A tyrosine on a β-strand, set among acidic and small hydrophobic residues, is the landmark of this site on a bacterial SnoaL-like domain-containing protein. The binder is an antibody Fv. Every structure and binding outcome here comes from a predictive model, and none has been measured by experiment.

Target sequence, possibly one domain of the protein: MDGTHEGIVQAFRSRGFRPVYETSAITILTHPDHPGVEVRVGTVYVVIERDGREIYRIHHDRFDMAEALRRLGDPTTSPSSGTAESGEYT

Starting Fv: VH: EVQLVESGGGLVQPGGSLRLSCAASGFSITDYNIHWVRQAPGKGLEWVASINAKSGSTYYADSVKGRFTISADTSKNTAYLQMNSLRAEDTAVYYCARLGFLGDIIIGFDYWGQGTLVTVSS VL: DIQMTQSPSSLSASVGDRVTITCRASQSVSNDLAWYQQKPGKAPKLLIYSASSLQSGVPSRFSGSRSGTDFTLTISSLQPEDFATYYCQQLSFLRSPQFTFGQGTKVEIK

In silico complex, binder last:
Amino acid sequence: MDGTHEGIVQAFRSRGFRPVYETSAITILTHPDHPGVEVRVGTVYVVIERDGREIYRIHHDRFDMAEALRRLGDPTTSPSSGTAESGEYT
Amino acid sequence: EVQLVESGGGLVQPGGSLRLSCAASGFSITDYNIHWVRQAPGKGLEWVASINAKSGSTYYADSVKGRFTISADTSKNTAYLQMNSLRAEDTAVYYCARLGFLGDIIIGFDYWGQGTLVTVSS
Amino acid sequence: DIQMTQSPSSLSASVGDRVTITCRASQSVSNDLAWYQQKPGKAPKLLIYSASSLQSGVPSRFSGSRSGTDFTLTISSLQPEDFATYYCQQLSFLRSPQFTFGQGTKVEIK
């Protein structure tokens, strides 16, 4: 596993995310203050899901922790909306 | 050729112990998590335990926590399931399986062994 | 914990029939769902991953779909070799891995 994957995982851990499962290539993290959120750090992409819906997918090379945190706080990505639209990649 | 071979099953009395082995070939167990899945006679599949042999991280179903220990010996490319305090409800065929993945996708168990029977009976 | 409710428990069908099997998750599992086929005395065989992706070497008559927490395995034209038991499995993570299987669906000859 390269240092980019480990660096991204550490960025999430420093913000209180905890690993809940690991493979040789994938780390899955959750946070008690973000119920229903799963962060998946793969070999190429960081993927964030809320309540089983993808809300952020970014290549490791373009990953930005501030953007990830903003997406986690963005109410337009909330599943409580009557319109089921994702904000990923738009 | 990817292959997994279980061994170590047998007849044991309640409260007894057994150690199962899962010998892998065609891939390194440091590259793929190894799992144990069991199936009681005439029943469905039940996940038991998982190990990441590279990091040493282990994961257990609630039904076996504190009684079973999954481990790995990377020099032998082999995973183990130490089963202690065995009960009648632990009677099952025990399969080992590899967790497949593609990028950020966890595929599921793409290769399985043939299974080894554990019978817990007084 | 996530419960996987699989239905029906068994079904009888003829060669050539369209067969559907459903699996319902008690809460969202995203697309993290696999389908397996198991024949008597054999280990399970992976058919479908990510809810709808066909595993290599699996005939195209098998397909999977998702609608919310409802997942469906379809066999478009049942063949003699398809009489088996089928399991779904959720692969999502919340507080800890669960890797929960449905209870199985036995497909029998009519």

H: and L: mark the binder's heavy and light chains, and unprefixed residues belong to the target. Numbering is sequential along each chain. Each trial is compared with the parent, the best design so far.

At the start, the tyrosine, Y21, hydrogen bonds with H:N33, H:H35 and H:S50, while H:Y59, H:L99, L:F93, L:P97 and L:F99 surround its ring. Heavy-chain residues also bond to the backbone from E22 to S24, and H:F101 covers A25 and I26. Salt bridges join H:D104 to R57 and L:D32 to R40.

Trial 1, H:N52->M/L:F93->I, ranks far lower than the parent. The model cannot place this variant reliably, so only the old contacts are informative. H:N52 in CDR-H2 bonds to the T23 backbone, and L:F93 in CDR-L3 lies against Y21, I28 and E38. Methionine lacks the amide, and isoleucine lacks the broad aromatic face. Either change could be responsible.

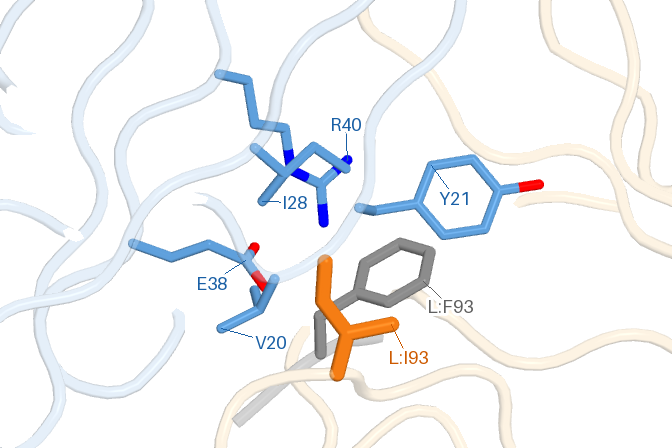
L:F93->I near Y21, I28 and E38, with the old side chain gray, the new one orange and target residues blue. These views use one predicted model apiece and draw its polar contacts as dashes; the discussion ignores those that don't recur across predictions.

In trial 2, H:S57->K/H:G103->Y/L:F93->D, predicted affinity decreases sharply, and again no dependable pose emerges. In the parent, H:S57 only grazes E22, and H:G103 in CDR-H3 brushes I26, G42 and T43. Aspartate at L:93 would put a negative charge against hydrophobic I28 and acidic E38. That is a plausible penalty, though it cannot be separated from the other substitutions.

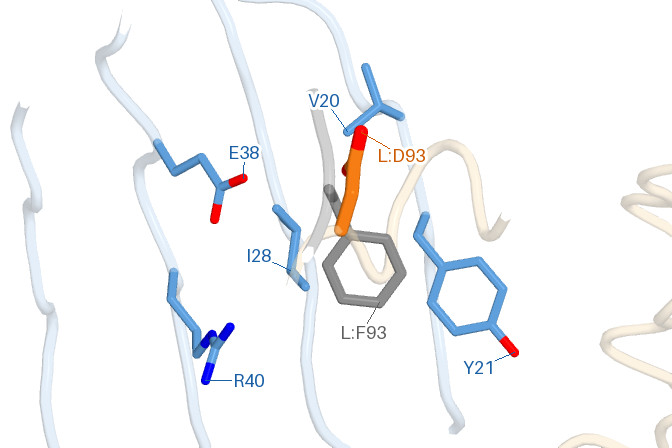
L:F93->D, laid onto the parent's pose, near Y21, I28 and E38.

Trial 3, H:Y59->F/H:L99->Y/L:R95->V, is much inferior by the score. Its binding geometry is uncertain. The substitutions remove the H:Y59 hydroxyl, the likely partner of the E22 backbone, enlarge a leucine that sits against Y21, and replace an arginine that just reaches V20. Disturbing the surroundings of Y21 may be the cause.

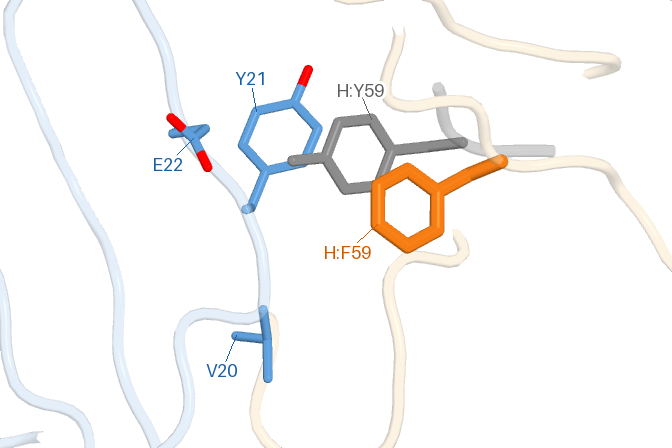
H:Y59->F beside V20, Y21 and E22.

With H:D31->L/H:S55->Y/L:F93->Y in trial 4, predicted binding is greatly reduced, and the model settles on no trustworthy complex. H:D31 bonds to S24 through its backbone, which leucine could also do. Tyrosine adds bulk at H:55, which only skims E22, and a hydroxyl to the L:93 ring near Y21 and I28. Crowding at either position is possible.

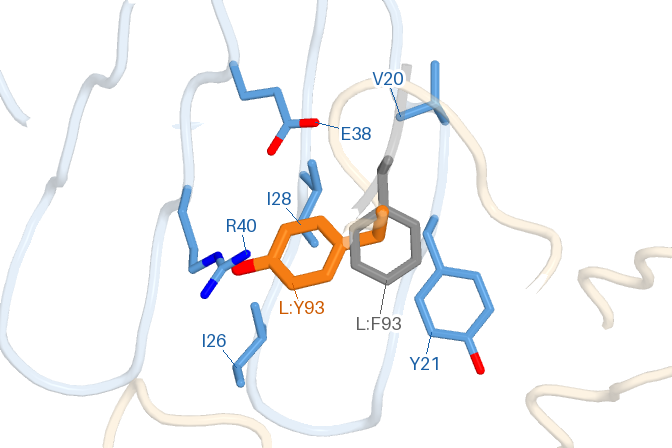
L:F93->Y, superimposed on the parent's pose, with Y21, I28 and E38.

Trial 5, H:N33->E/H:G103->S, ranks lower. Glutamate in CDR-H1 keeps the contacts with Y21 and T23 but loses the bond to the E22 backbone. The bonds from H:H35 and H:S50 to Y21 and from H:Y59 to E22 also disappear. New packing of H:S103 on V44 and L:L94 on E38 does not compensate. A longer, charged side chain that cannot donate a hydrogen bond probably fits this polar network poorly.

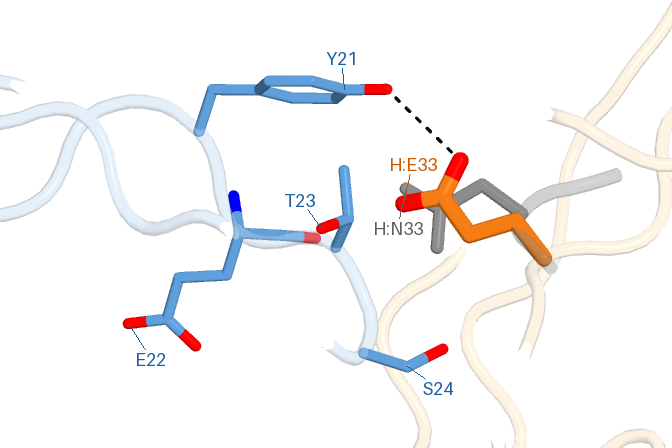
H:N33->E next to Y21, E22 and T23.

Predicted affinity decreases in trial 6, H:T30->S. Threonine makes only marginal contact with S24, and serine makes no lasting contact. Further away, H:N52 loses its T23 bond, H:F101 leaves I26, and H:D104 gives up its R57 salt bridge while gaining contacts at G42 and T43. The missing methyl group may help shape CDR-H1, but local contacts do not explain such a wide shift.

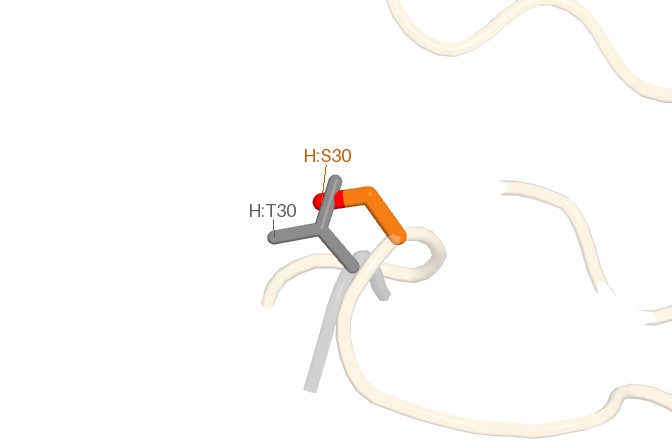
H:T30->S, with no target residue near enough to draw.

Trial 7, H:S57->F/H:G103->F, is inferior by the score. Both rings find new surface, H:F57 on P19, V20 and E22, and H:F103 on V44. However, H:Y59 loses its E22 backbone bond, H:L99 leaves Y21, and the salt bridge from H:D104 to R57 breaks. The added packing at the edges seems to come at the expense of established contacts.

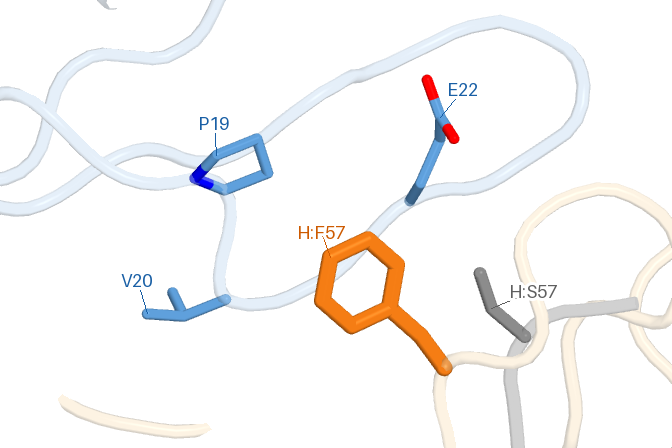
H:S57->F against P19, V20 and E22.

In trial 8, L:S96->R, predicted binding is improved, and the variant becomes the parent. Neither serine nor arginine at this CDR-L3 position holds a steady contact with the target, and the only gain is H:S57 packing on E22. Positive charge might complement the acidic site from a distance, or arginine might steady the loop. The contacts leave the reason open.

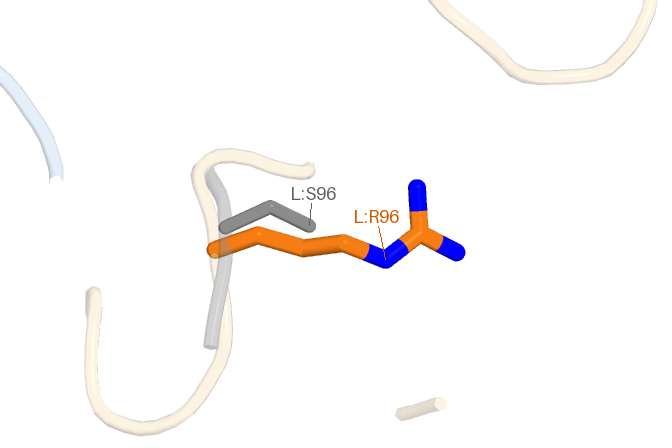
L:S96->R, with no target residue within drawing range.

Trial 9, H:D31->Y/H:N52->Q, leaves predicted binding essentially unchanged, and the parent stays. H:Y31 retains the backbone bond to S24, which needs no particular side chain. H:Q52 exchanges the asparagine's bonds to the E22 and T23 backbone for packing on those residues, and H:F101 gains contact with T23. Those hydrogen bonds therefore appear replaceable.

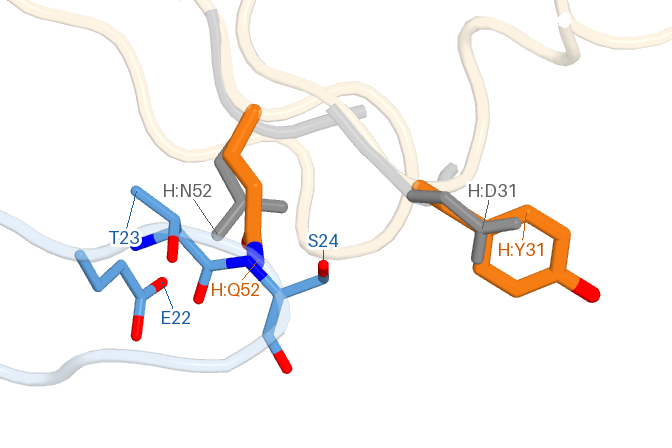
H:D31->Y/H:N52->Q alongside E22, T23 and S24.

Trial 10, H:G103->L/L:V29->T, ranks higher, and both substitutions carry forward. Leucine rests on V44 where glycine only brushed I26 and T43, and H:F101 reaches T23. L:T29 in CDR-L1 makes faint contact with G52, while L:S30 lets go of E49 and G52 and H:S57 stops packing on E22. Covering V44 could help, but serine and phenylalanine also reached it in lower-ranked variants, and the threonine may share the credit.

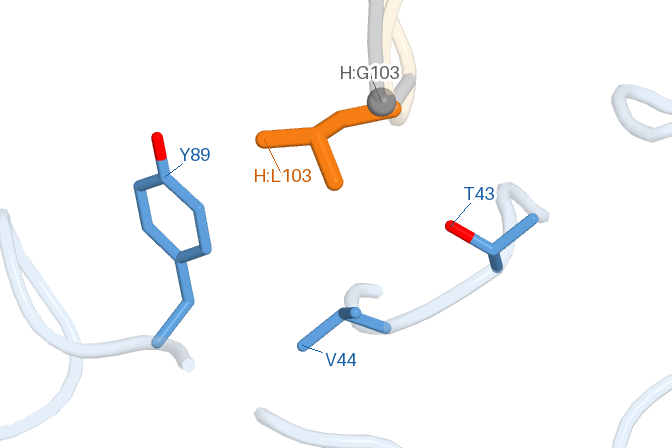
H:G103->L near T43, V44 and Y89.

Trial 11, H:N52->R/H:F101->H, is about level by the score and is not adopted. Arginine replaces a bond to the E22 backbone with a salt bridge to its side chain, while H:S55 loses its own E22 bond. Histidine keeps A25, gives up packing on T23 and I26, and bonds to S24. The polar gains may simply balance the losses.

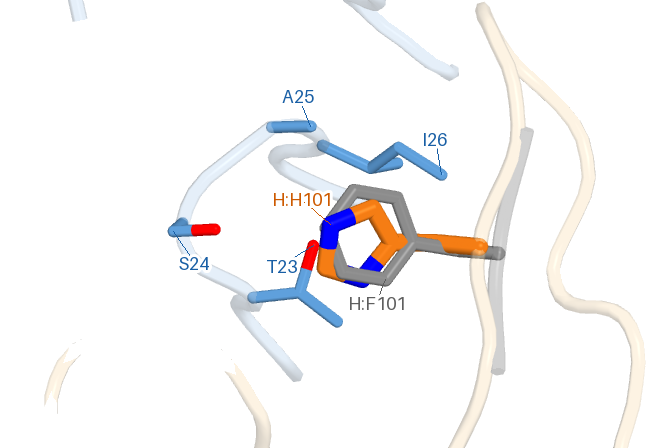
H:F101->H by T23, S24, A25 and I26.

Predicted affinity decreases steeply in trial 12, H:Y59->F/L:L94->H/L:P97->R. H:F59 still packs on Y21 and adds V20, and L:H94 contacts G36 as leucine did. L:R97, however, loses the proline's contact with Y21, and H:S50 loses its bond to the same residue. Removing a rigid proline from the pocket wall is a likely contributor, although H:Y59->F was also present in the much lower-ranked trial 3.

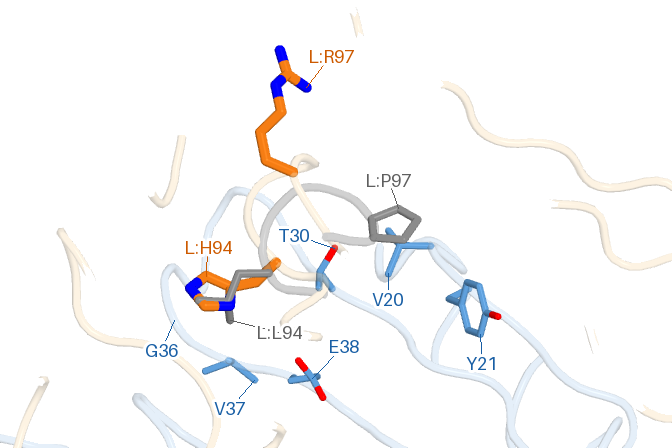
L:L94->H/L:P97->R with Y21, G36 and E38.

Trial 13, H:D31->S/H:I106->L/L:L91->M, is superior by the score and becomes the parent. H:S31 preserves the backbone bond to S24. H:L106, like isoleucine, lightly touches I26, I28 and R40, and L:M91 has no stable target contact. Packing of H:F101 on T23 and L:F93 on E38 is actually lost. The contacts do not explain the gain, which might reflect better internal packing or less negative charge facing an acidic site.

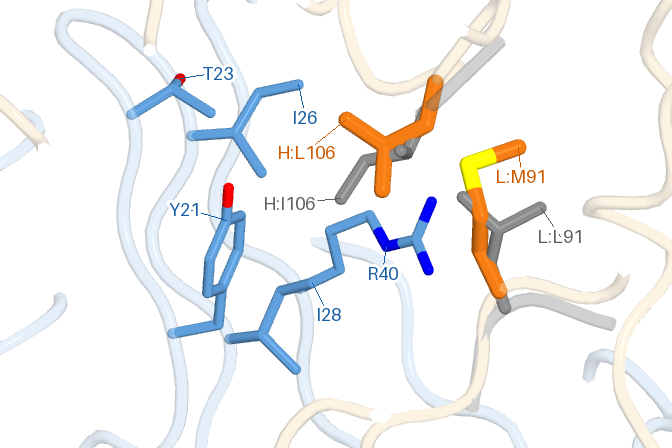
H:I106->L/L:L91->M near T23, I26, I28 and R40.

In trial 14, H:L103->F, predicted binding is effectively unchanged, so leucine stays. Phenylalanine packs on V44 just as leucine does, and nothing else shifts. The larger side chain apparently fits without adding anything. This suggests that H:S57->F was the costlier half of trial 7, though that trial had a different parent.

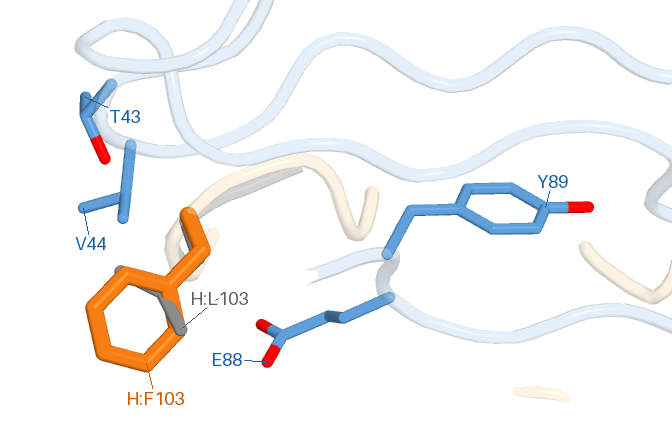
H:L103->F beside T43, V44 and Y89.

Trial 15, H:L103->D/L:L33->F, ranks about the same as the parent, which is retained. Aspartate keeps the V44 contact and adds hydrogen bonds to the T43 side chain and the backbone of T43 and V44. L:33 stays clear of the target with either residue. The new bonds may only repay the cost of taking a carboxylate out of water. Position H:103 evidently need not be hydrophobic.

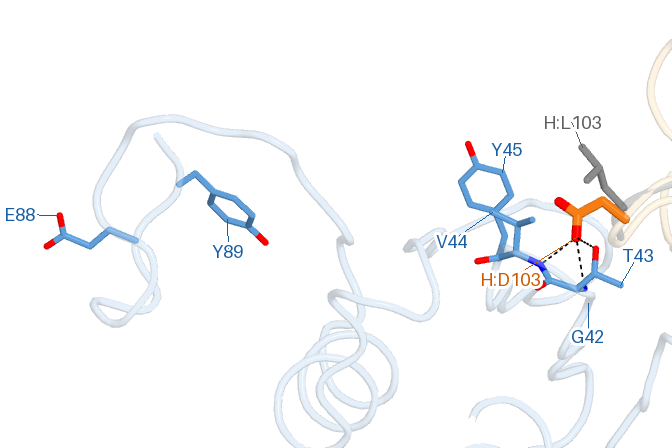
H:L103->D with G42, T43 and V44.

Predicted affinity holds roughly steady in trial 16, H:S31->F, and serine is kept. The backbone bond to S24 persists, as it did with aspartate and tyrosine. H:F101 regains T23 while H:N52 loses its bond there. The target seems to use the main chain at H:31 and gain little from the side chain.

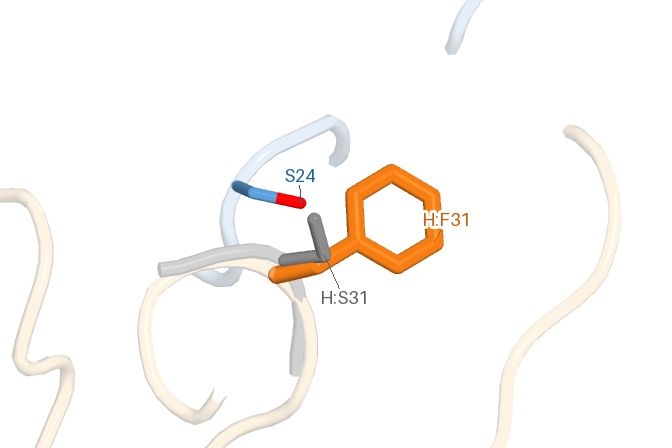
H:S31->F next to S24.

Trial 17, H:N33->H/H:L103->F/L:P97->L, ranks much lower. Histidine retains the bonds to Y21 and the E22 backbone but packs on Y21 instead of T23. L:L97 still contacts Y21, and H:F103 still contacts V44. Despite added packing elsewhere, H:S50, H:N52 and H:S55 lose their bonds to Y21, T23 and E22, respectively. Since H:L103->F was neutral alone, the larger residues at H:33 and L:97 are the likelier causes, perhaps by distorting the pocket.

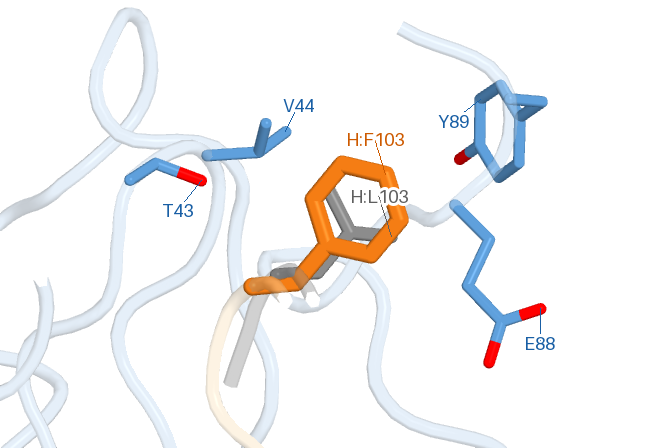
H:L103->F near T43, V44 and E88.

For trial 18, H:I105->V/L:D32->W/L:F93->L, predicted binding is strongly reduced. H:V105 grazes I26 as isoleucine did, and L:L93 still meets Y21 and I28, though without an aromatic face. Tryptophan removes the unfavorable closeness of L:D32 to E38, but also turns the R40 salt bridge into mere packing. H:S50 loses Y21, and L:S28 leaves D51. The lost charge pair and the lost ring are both plausible causes.

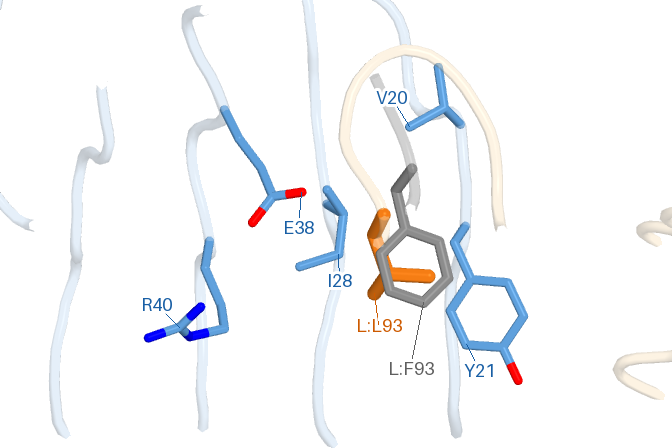
L:F93->L near Y21, I28 and E38.

The best design overall comes from trial 13. It carries H:D31->S/H:G103->L/H:I106->L/L:V29->T/L:L91->M/L:S96->R, ranks far higher than the starting design, and has a confidently modelled interface.

Final Fv: VH: EVQLVESGGGLVQPGGSLRLSCAASGFSITSYNIHWVRQAPGKGLEWVASINAKSGSTYYADSVKGRFTISADTSKNTAYLQMNSLRAEDTAVYYCARLGFLLDILIGFDYWGQGTLVTVSS VL: DIQMTQSPSSLSASVGDRVTITCRASQSTSNDLAWYQQKPGKAPKLLIYSASSLQSGVPSRFSGSRSGTDFTLTISSLQPEDFATYYCQQMSFLRRPQFTFGQGTKVEIK

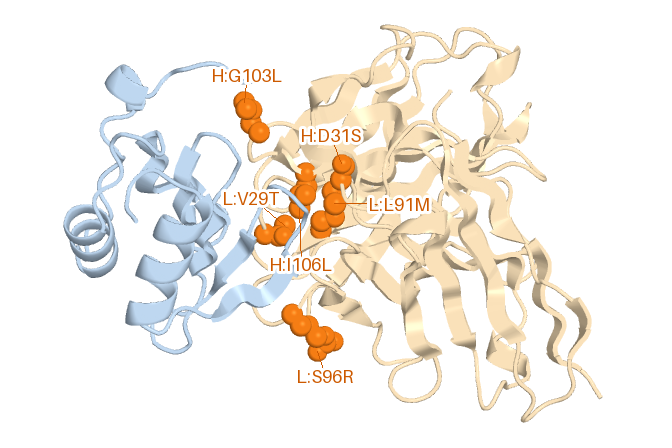
The final complex, with the target pale blue, the binder pale orange and side chains that differ from the start as orange spheres.

The predictions favor, above all, an undisturbed pocket for Y21. It takes compact hydrogen-bonding side chains at H:N33, H:H35 and H:S50, with aromatic or nonpolar walls from H:Y59, H:L99, L:F93, L:P97 and L:F99. Every variant that changed H:33, H:59, H:99, L:93 or L:97 ranks lower, although each also carried other substitutions. Loss of the bond between H:S50 and Y21 repeatedly accompanies lower predicted affinity.

Around this pocket, the model favors acidic partners for the arginines, L:D32 for R40 and H:D104 for R57, along with small polar residues at H:55 and H:57 facing E22 and threonine over serine at H:30. There is more freedom at H:31, which binds through its backbone, at H:52, where glutamine and arginine appear in neutral variants, and at H:103, where leucine, phenylalanine and aspartate can all lie on V44.

The predicted gains come from the rim and from positions with little direct contact, and only L:S96->R is shown to help on its own. The changes to avoid are those that crowd Y21, remove its aromatic or proline neighbors, or trade established hydrogen bonds and salt bridges for extra bulk.